An isoleucine on a β-strand lay at the heart of this site, offering a binder both a backbone to pair with and a hydrophobic side chain to cover. The target was the peptidase M17 leucyl aminopeptidase N-terminal domain-containing protein from Desulfuromonas sp., possibly just one domain of it, and the binder was an 86-residue minibinder.

Target sequence: MKEAYILDLPPDRMEGEVATVFFFEDDRPLHGSASLLDWRLNGALTDLLLAGKVTGKLGDTVIFQNNGKLDADWALFLGGGKRSRLSGAVWERLLRKGLKTCVKAGFDRIAFCLDSQRDASVAEIKAIAGHVLKDQGASSIECLFSFDTVPVLDFSETEKQQSLL

Starting binder: MKISAEDLFKAFVKSGGSLDAMPKAIVEAAAEEAGVSVEEVKNFQFMLAFKEGEYDIAMRVYEKDENGKLVLTGKHQTDITEYVKQ

Backbone model:
Amino acid sequence: MKEAYILDLPPDRMEGEVATVFFFEDDRPLHGSASLLDWRLNGALTDLLLAGKVTGKLGDTVIFQNNGKLDADWALFLGGGKRSRLSGAVWERLLRKGLKTCVKAGFDRIAFCLDSQRDASVAEIKAIAGHVLKDQGASSIECLFSFDTVPVLDFSETEKQQSLL
Amino acid sequence: MKISAEDLFKAFVKSGGSLDAMPKAIVEAAAEEAGVSVEEVKNFQFMLAFKEGEYDIAMRVYEKDENGKLVLTGKHQTDITEYVKQ
Repeated sequence: MKEAYILDLPPDRMEGEVATVFFFEDDRPLHGSASLLDWRLNGALTDLLLAGKVTGKLGDTVIFQNNGKLDADWALFLGGGKRSRLSGAVWERLLRKGLKTCVKAGFDRIAFCLDSQRDASVAEIKAIAGHVLKDQGASSIECLFSFDTVPVLDFSETEKQQSLL
Repeated sequence: MKISAEDLFKAFVKSGGSLDAMPKAIVEAAAEEAGVSVEEVKNFQFMLAFKEGEYDIAMRVYEKDENGKLVLTGKHQTDITEYVKQ
């Protein structure tokens, strides 16, 4: 069974086996969900950026085991290329690559932490999610999406809000 | 013997981020970089960083303070590209 739904929690409180964020070549400093997650990980991604070991280029990948400060078991940082060149077609590629990476690693409950104003809207992800999940070879995938990096005052924690399929 | 990047990533996730499933040469390189024994390095927290043509293992040392709070006390990083299949 393949599911995709919204669970609007901050990146460090997202559910799932892996909390996945994208980081971009032209984000200096880091912004949004990547910045918040990296802050919880004591600047682990920033250290690698300063050392020139990753840049945010497409294909860049960093995986970090939870250090006790996250609700997910793993943090995954994926290079998104240039933020200035984002489009629906680029987001389909990014989501497809992110899902493939997670599925090949053995994850089947995968969180993506996006910013609705900076990354992709609910509508943009809803337009591609069914197609992207259908193309995966895994028999079971649960994708959780966050589109809000700011805590909601009346937040109902853990309840699924909207299916994206 | 070299390992593919995909197999290394999968082994790291399967092992829970420990060095137990990692190739011996990578564990030895990490221990040498950190200036500790192979036995001691396996208590570190690890990251894998993949960039086209370059592969790194980064290490973080956490220790509990007087109040039981985890404090970052060490950072190490070493290039493992020579052990990864291109």

All structures and effects on binding described here were computed, not measured.

In the starting model, the binder's first strand paired with target Thr61 and that isoleucine, Ile63. Its first helix lay against a hydrophobic patch including target Ile63, Trp74 and Phe107, while its other strands reached target Asp47 and Lys53. Each mutant was built on, and compared with, the best design so far, called the template.

## Mutant 1: D56H

Compared with the template, the binder carrying D56H showed essentially no change in predicted affinity. Asp56, on the binder's second strand, had formed a salt bridge with target Lys53. Histidine lost the charge pairing but still rested against the lysine, suggesting that this bridge contributed little. Asp56 was kept.

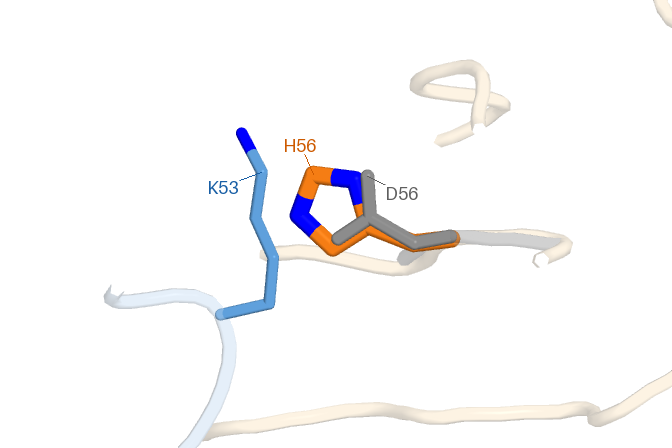
D56H beside target Lys53, with the old side chain in gray, the new one in orange and target residues in blue. Dashes in these pictures mark polar contacts in a single prediction; only those that persist from model to model count as bonds in the text.

## Mutant 2: M47R

M47R was classed as strongly affinity-lowering in the predictions. Met47, on the binder's first strand, had nestled against target Ala44 and Phe64. The mutant could not be placed reliably on the target, so its contacts were unknown. A charged guanidinium group was plausibly a poor substitute for methionine on this nonpolar surface, and Met47 stayed.

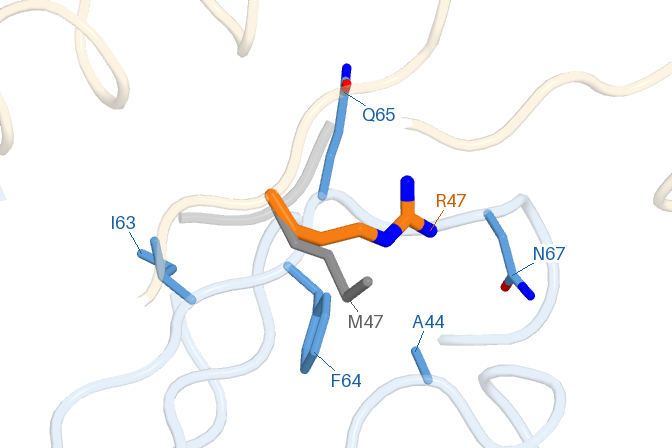
M47R with target Ala44, Ile63, Phe64, Gln65 and Asn67.

## Mutant 3: Q77L

In the computational screen, Q77L was predicted to strengthen binding. On the binder's third strand, both the old glutamine and the new leucine touched target Lys53, and binder Glu54 now formed a salt bridge with that lysine. A lysine has a hydrocarbon stem beneath its charged tip, so leucine may have suited the stem while glutamate met the charge. This mutant became the template.

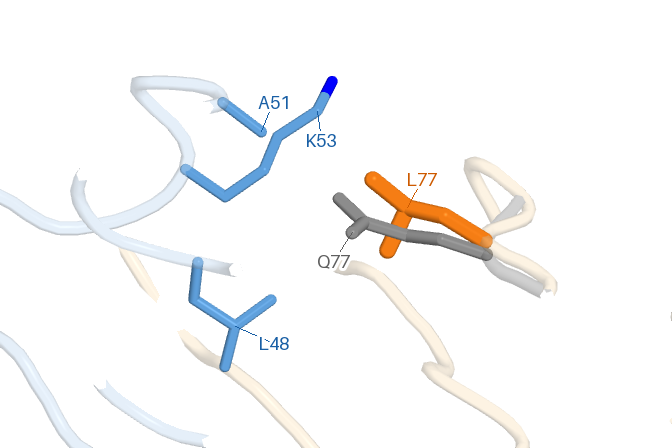
Q77L with target Leu48, Ala51 and Lys53.

## Mutant 4: T73V

In a word, the prediction for T73V was "better". Neither threonine nor valine at this third-strand position made a lasting contact with the target, so the interface did not explain the gain. Valine suits β-strands and might have steadied the binder's own sheet. The mutation was carried forward.

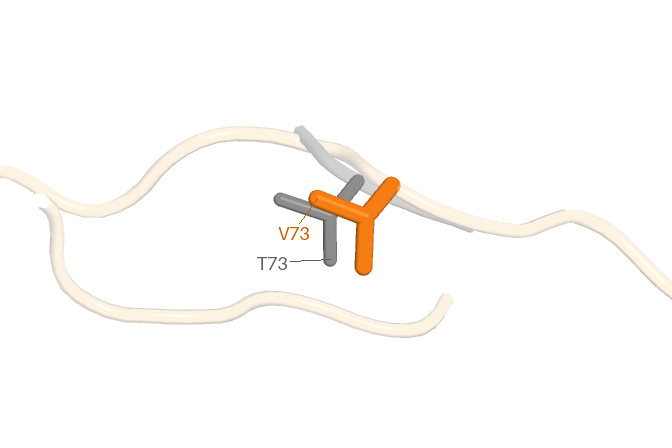
T73V, with no target residue near enough to be drawn.

## Mutant 5: L48I/K51L

Once L48I/K51L was introduced, the modelled interaction weakened sharply. At binder position 48, isoleucine kept the backbone hydrogen bond to target Ile63 but lost leucine's packing against it. Further along the strand, Leu51 touched target Lys53 and Lys57 but could not replace the hydrogen bond from Lys51 to the backbone of target Gly52. Binder Ala49 also lost touch with the target's Leu48. Either mutation could have been responsible, and neither was kept.

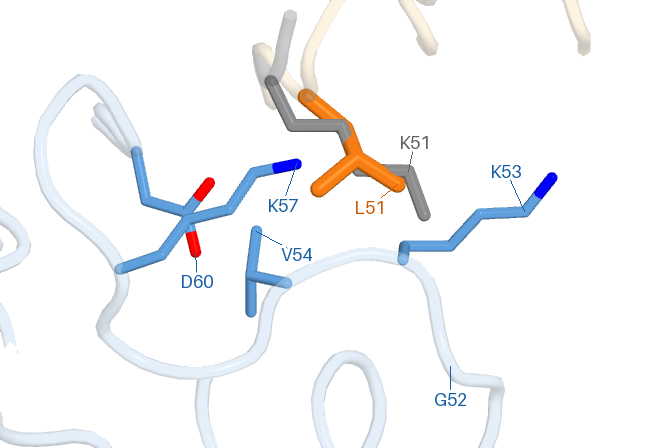
K51L with target Gly52, Lys53, Val54, Lys57 and Asp60.

## Mutant 6: K10W/A49T

Relative to the template, the binder carrying K10W/A49T lost predicted affinity. In the first helix, Trp10 traded lysine's contact with target Lys104 for Ala105 and Gly106, while binder Phe9 lost contact with Ala105. On the first strand, Thr49 retained alanine's contact with target Leu48 and added Val62, and its neighbors picked up target Val54, Gly59 and Asp60.

Extra contacts thus did not guarantee a better design. The loss could not be assigned to either mutation alone, and both were dropped.

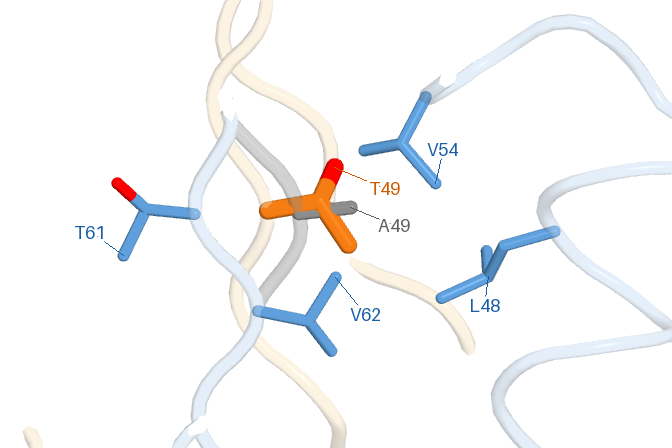
A49T with target Leu48, Val54, Thr61 and Val62.

## Mutant 7: L48R

The models marked L48R as strongly affinity-lowering. Arginine preserved the backbone hydrogen bond to target Ile63 but gave up the side-chain packing, and a new contact between binder Leu77 and the target's Leu48 did not make up the difference. This single mutation suggested that strand pairing needed the support of nonpolar packing on Ile63. The template was unchanged.

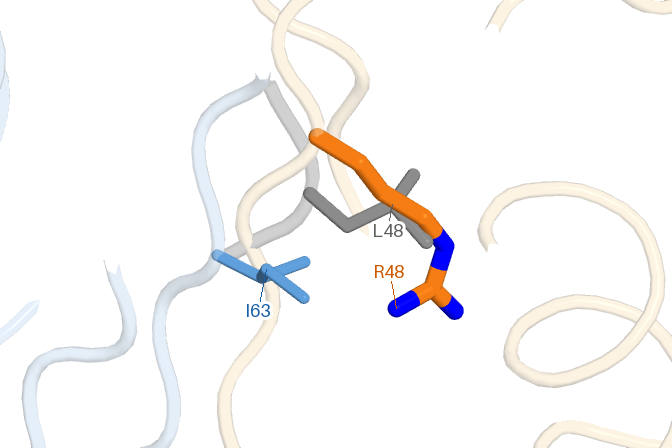
L48R beside target Ile63.

## Mutant 8: F9L/A21G

F9L/A21G was predicted to strengthen binding. In the first helix, Leu9 touched target Ile63 and Ala105, just as Phe9 had in the template. Binder loop position 21 made no persistent target contact as either alanine or glycine.

The smaller leucine may have fitted the patch more comfortably, or glycine may have relaxed the loop, but the contacts did not distinguish these possibilities. Both mutations entered the template.

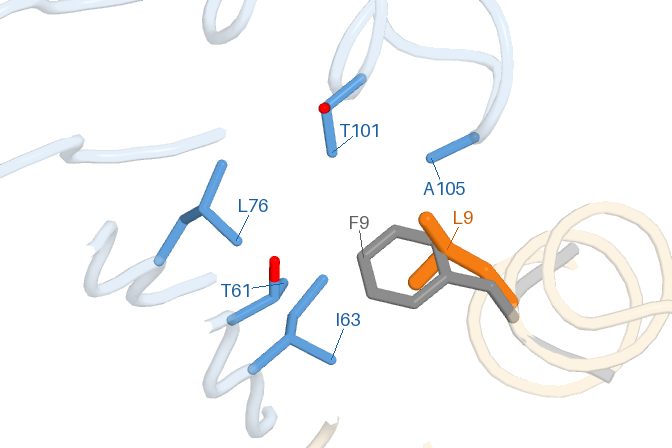
F9L with target Thr61, Ile63, Leu76, Thr101 and Ala105.

## Mutant 9: F50W

The computed verdict on F50W was "neutral". Like phenylalanine, tryptophan on the binder's first strand lay against target Thr61 and shared a backbone hydrogen bond with it. Elsewhere, the salt bridge from binder Glu6 to target Lys104 disappeared. The larger ring seemed to be accommodated without benefit, so Phe50 remained.

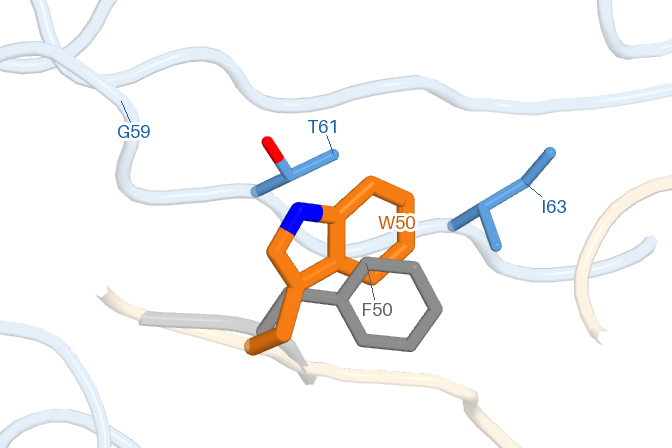
F50W with target Gly59, Thr61 and Ile63.

## Mutant 10: F50Y

With F50Y in place, the modelled interaction persisted largely unaltered. Tyrosine kept the backbone bond to target Thr61 but shifted its packing from Thr61 to Gly59. Binder Lys51 gained contacts with target Val54 and Asp60, while Glu6 again lost its salt bridge. Position 50 appeared tolerant of different aromatic rings, perhaps because its backbone bond survived each swap. Tyrosine was not adopted.

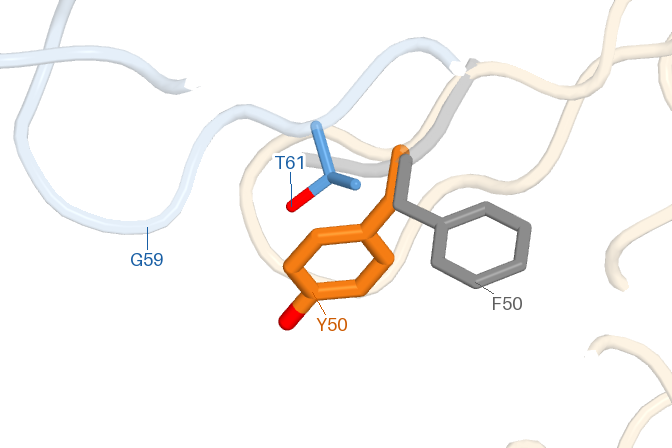
F50Y with target Gly59 and Thr61.

## Mutant 11: L48H

Against the template, the binder carrying L48H showed a large loss of predicted affinity. Histidine held the backbone bond to target Ile63 but no longer packed against it. Binder Gln45 also lost contact with target Phe64, as did binder Ala49 with target Leu48.

Isoleucine, arginine and histidine had now all failed to reproduce leucine's packing. This pointed to a need for the right shape as well as hydrophobicity, although isoleucine was tried only in a double mutant. Leucine stayed.

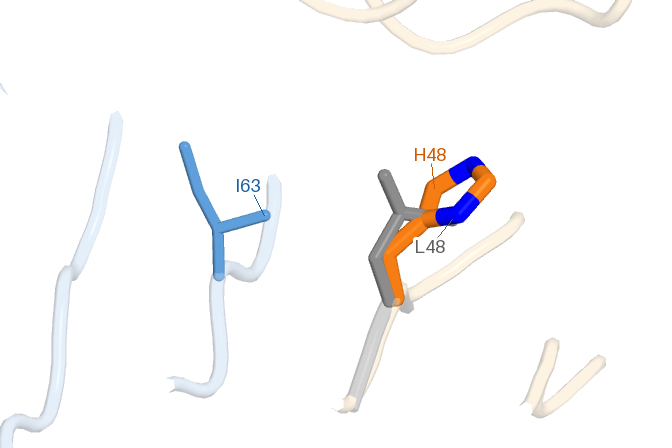
L48H beside target Ile63.

## Mutant 12: E6D

E6D was classed as affinity-preserving by the models. The shorter aspartate in the first helix maintained both the packing and the salt bridge with target Lys104, and binder Met47 gained a contact with target Val62. The flexible lysine could apparently reach either acid. The template kept Glu6.

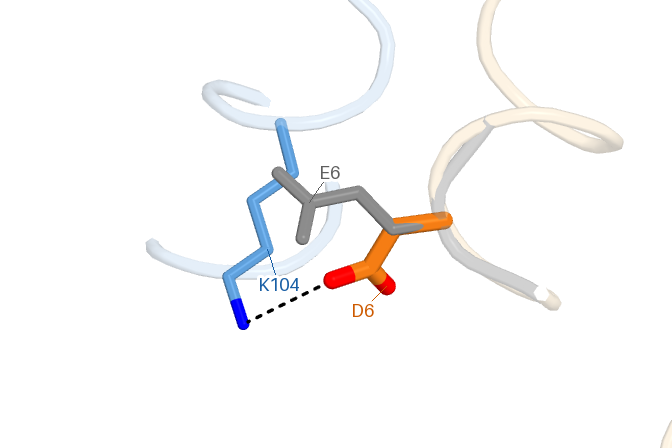
E6D beside target Lys104.

## Mutant 13: G16Q

The screen predicted that G16Q would leave binding about the same. Gly16, in a binder loop, had hydrogen-bonded through its backbone to target Gln65. Glutamine kept that bond and added another through its side chain. Such bonds often gain little because they replace bonds to water, which may have been the case here. Gly16 was retained.

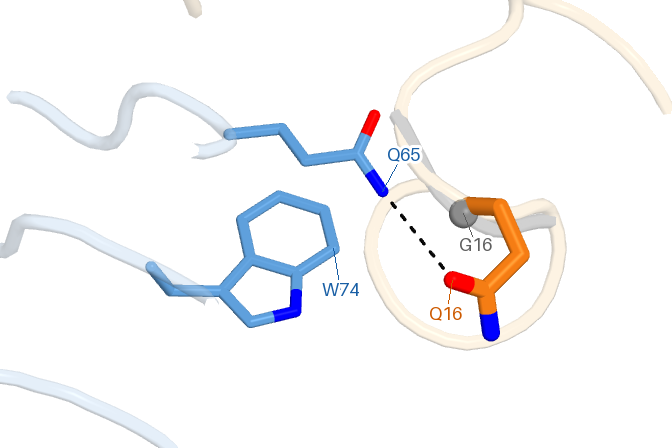
G16Q with target Gln65 and Trp74.

## Mutant 14: A49I

In one word, the prediction for A49I was "neutral". Isoleucine extended alanine's contact with target Leu48 to include Val62. Binder Lys51 moved its hydrogen bond from the backbone of target Gly52 to that of Lys53 and touched Asp60. Binder Gln45 gained a bond to the backbone of target Gln65, while Glu6 lost its salt bridge. There seemed to be room for a larger side chain but no net reward, and Ala49 stayed.

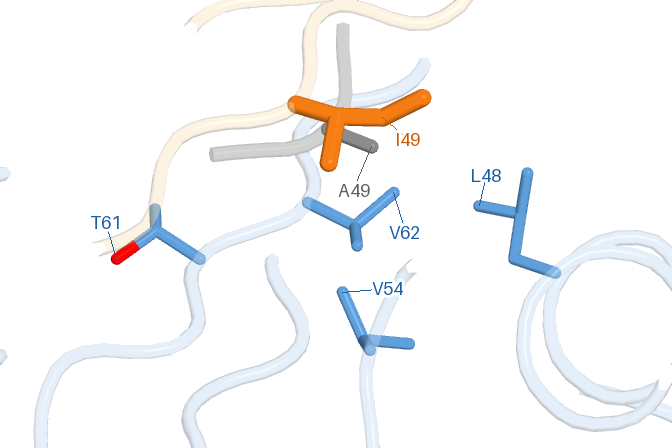
A49I with target Leu48, Val54, Thr61 and Val62.

## Mutant 15: V13L

Once V13L was introduced, the modelled interaction weakened. Val13, in the first helix, had rested on target Trp74 and Phe107. Leucine touched both and also reached Ala105. Binder Met47 gained target Val62, and the Glu6 salt bridge was lost.

That bridge had also vanished in neutral mutants, so it was an unlikely sole cause. The longer side chain may have nudged the helix out of position, though the contacts did not establish this. Val13 was kept.

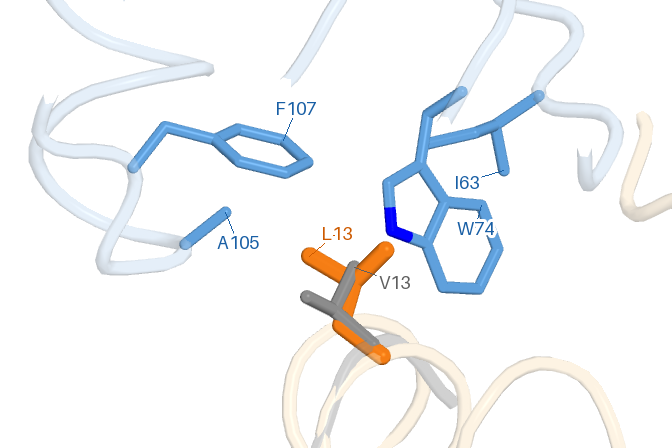
V13L with target Ile63, Trp74, Ala105 and Phe107.

## Mutant 16: L77I

Compared with the template, the binder carrying L77I showed no appreciable change in predicted affinity. Isoleucine leaned on target Lys53 as leucine had, consistent with a position that favored an aliphatic side chain without demanding one shape. Leu77 remained.

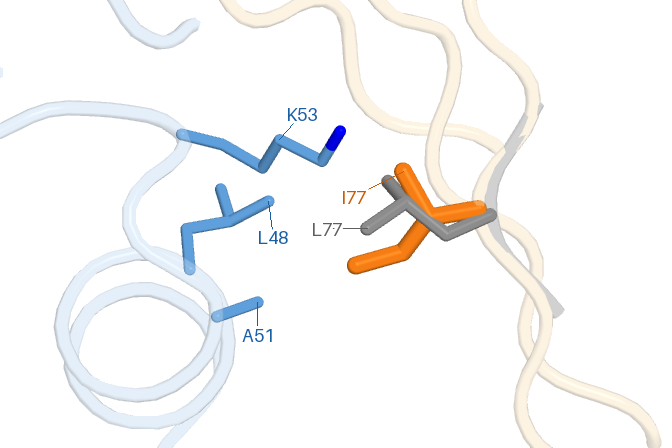
L77I with target Leu48, Ala51 and Lys53.

## The resulting design and its interface

The best design was mutant 8, carrying F9L/A21G/T73V/Q77L. It was predicted to bind far better than the starting binder, with a confidently modelled interface.

Final binder: MKISAEDLLKAFVKSGGSLDGMPKAIVEAAAEEAGVSVEEVKNFQFMLAFKEGEYDIAMRVYEKDENGKLVLVGKHLTDITEYVKQ

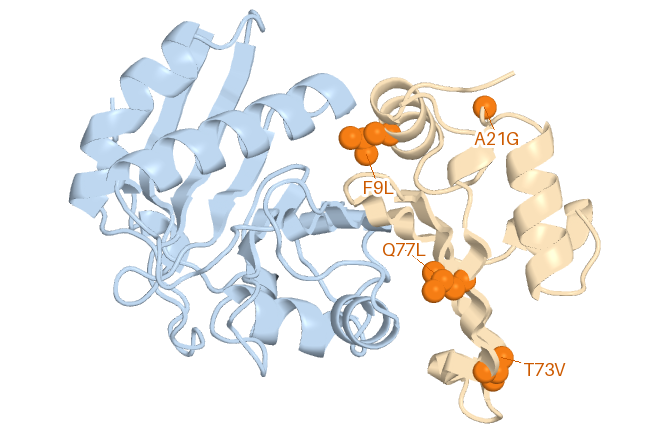
The final complex, with the target in pale blue, the binder in pale orange and side chains that differ from the start as orange spheres.

The predictions favored a binder strand paired with target Thr61 and Ile63 and supported by nonpolar side chains: Met47 against target Ala44 and Phe64, and binder Leu48 against Ile63. Position 50 accepted any of the three aromatic residues tried, and position 49 needed nothing larger than alanine. On the helix, they favored compact Val13 against target Trp74 and Phe107, alongside Leu9, whose benefit was never separated from that of Gly21. Beside target Lys53, they preferred leucine or isoleucine at position 77, and away from the interface, valine at 73.

Binder Phe12 on target Ile63 and Trp74, and binder Arg60 and Lys75 paired with target Asp47, also formed part of the interface but were never varied. The salt bridges from binder positions 6 and 56 appeared dispensable individually, and an extra hydrogen bond at 16 brought no gain. Above all, the predictions argued against arginine at 47, replacing leucine at 48, and lengthening valine to leucine at 13.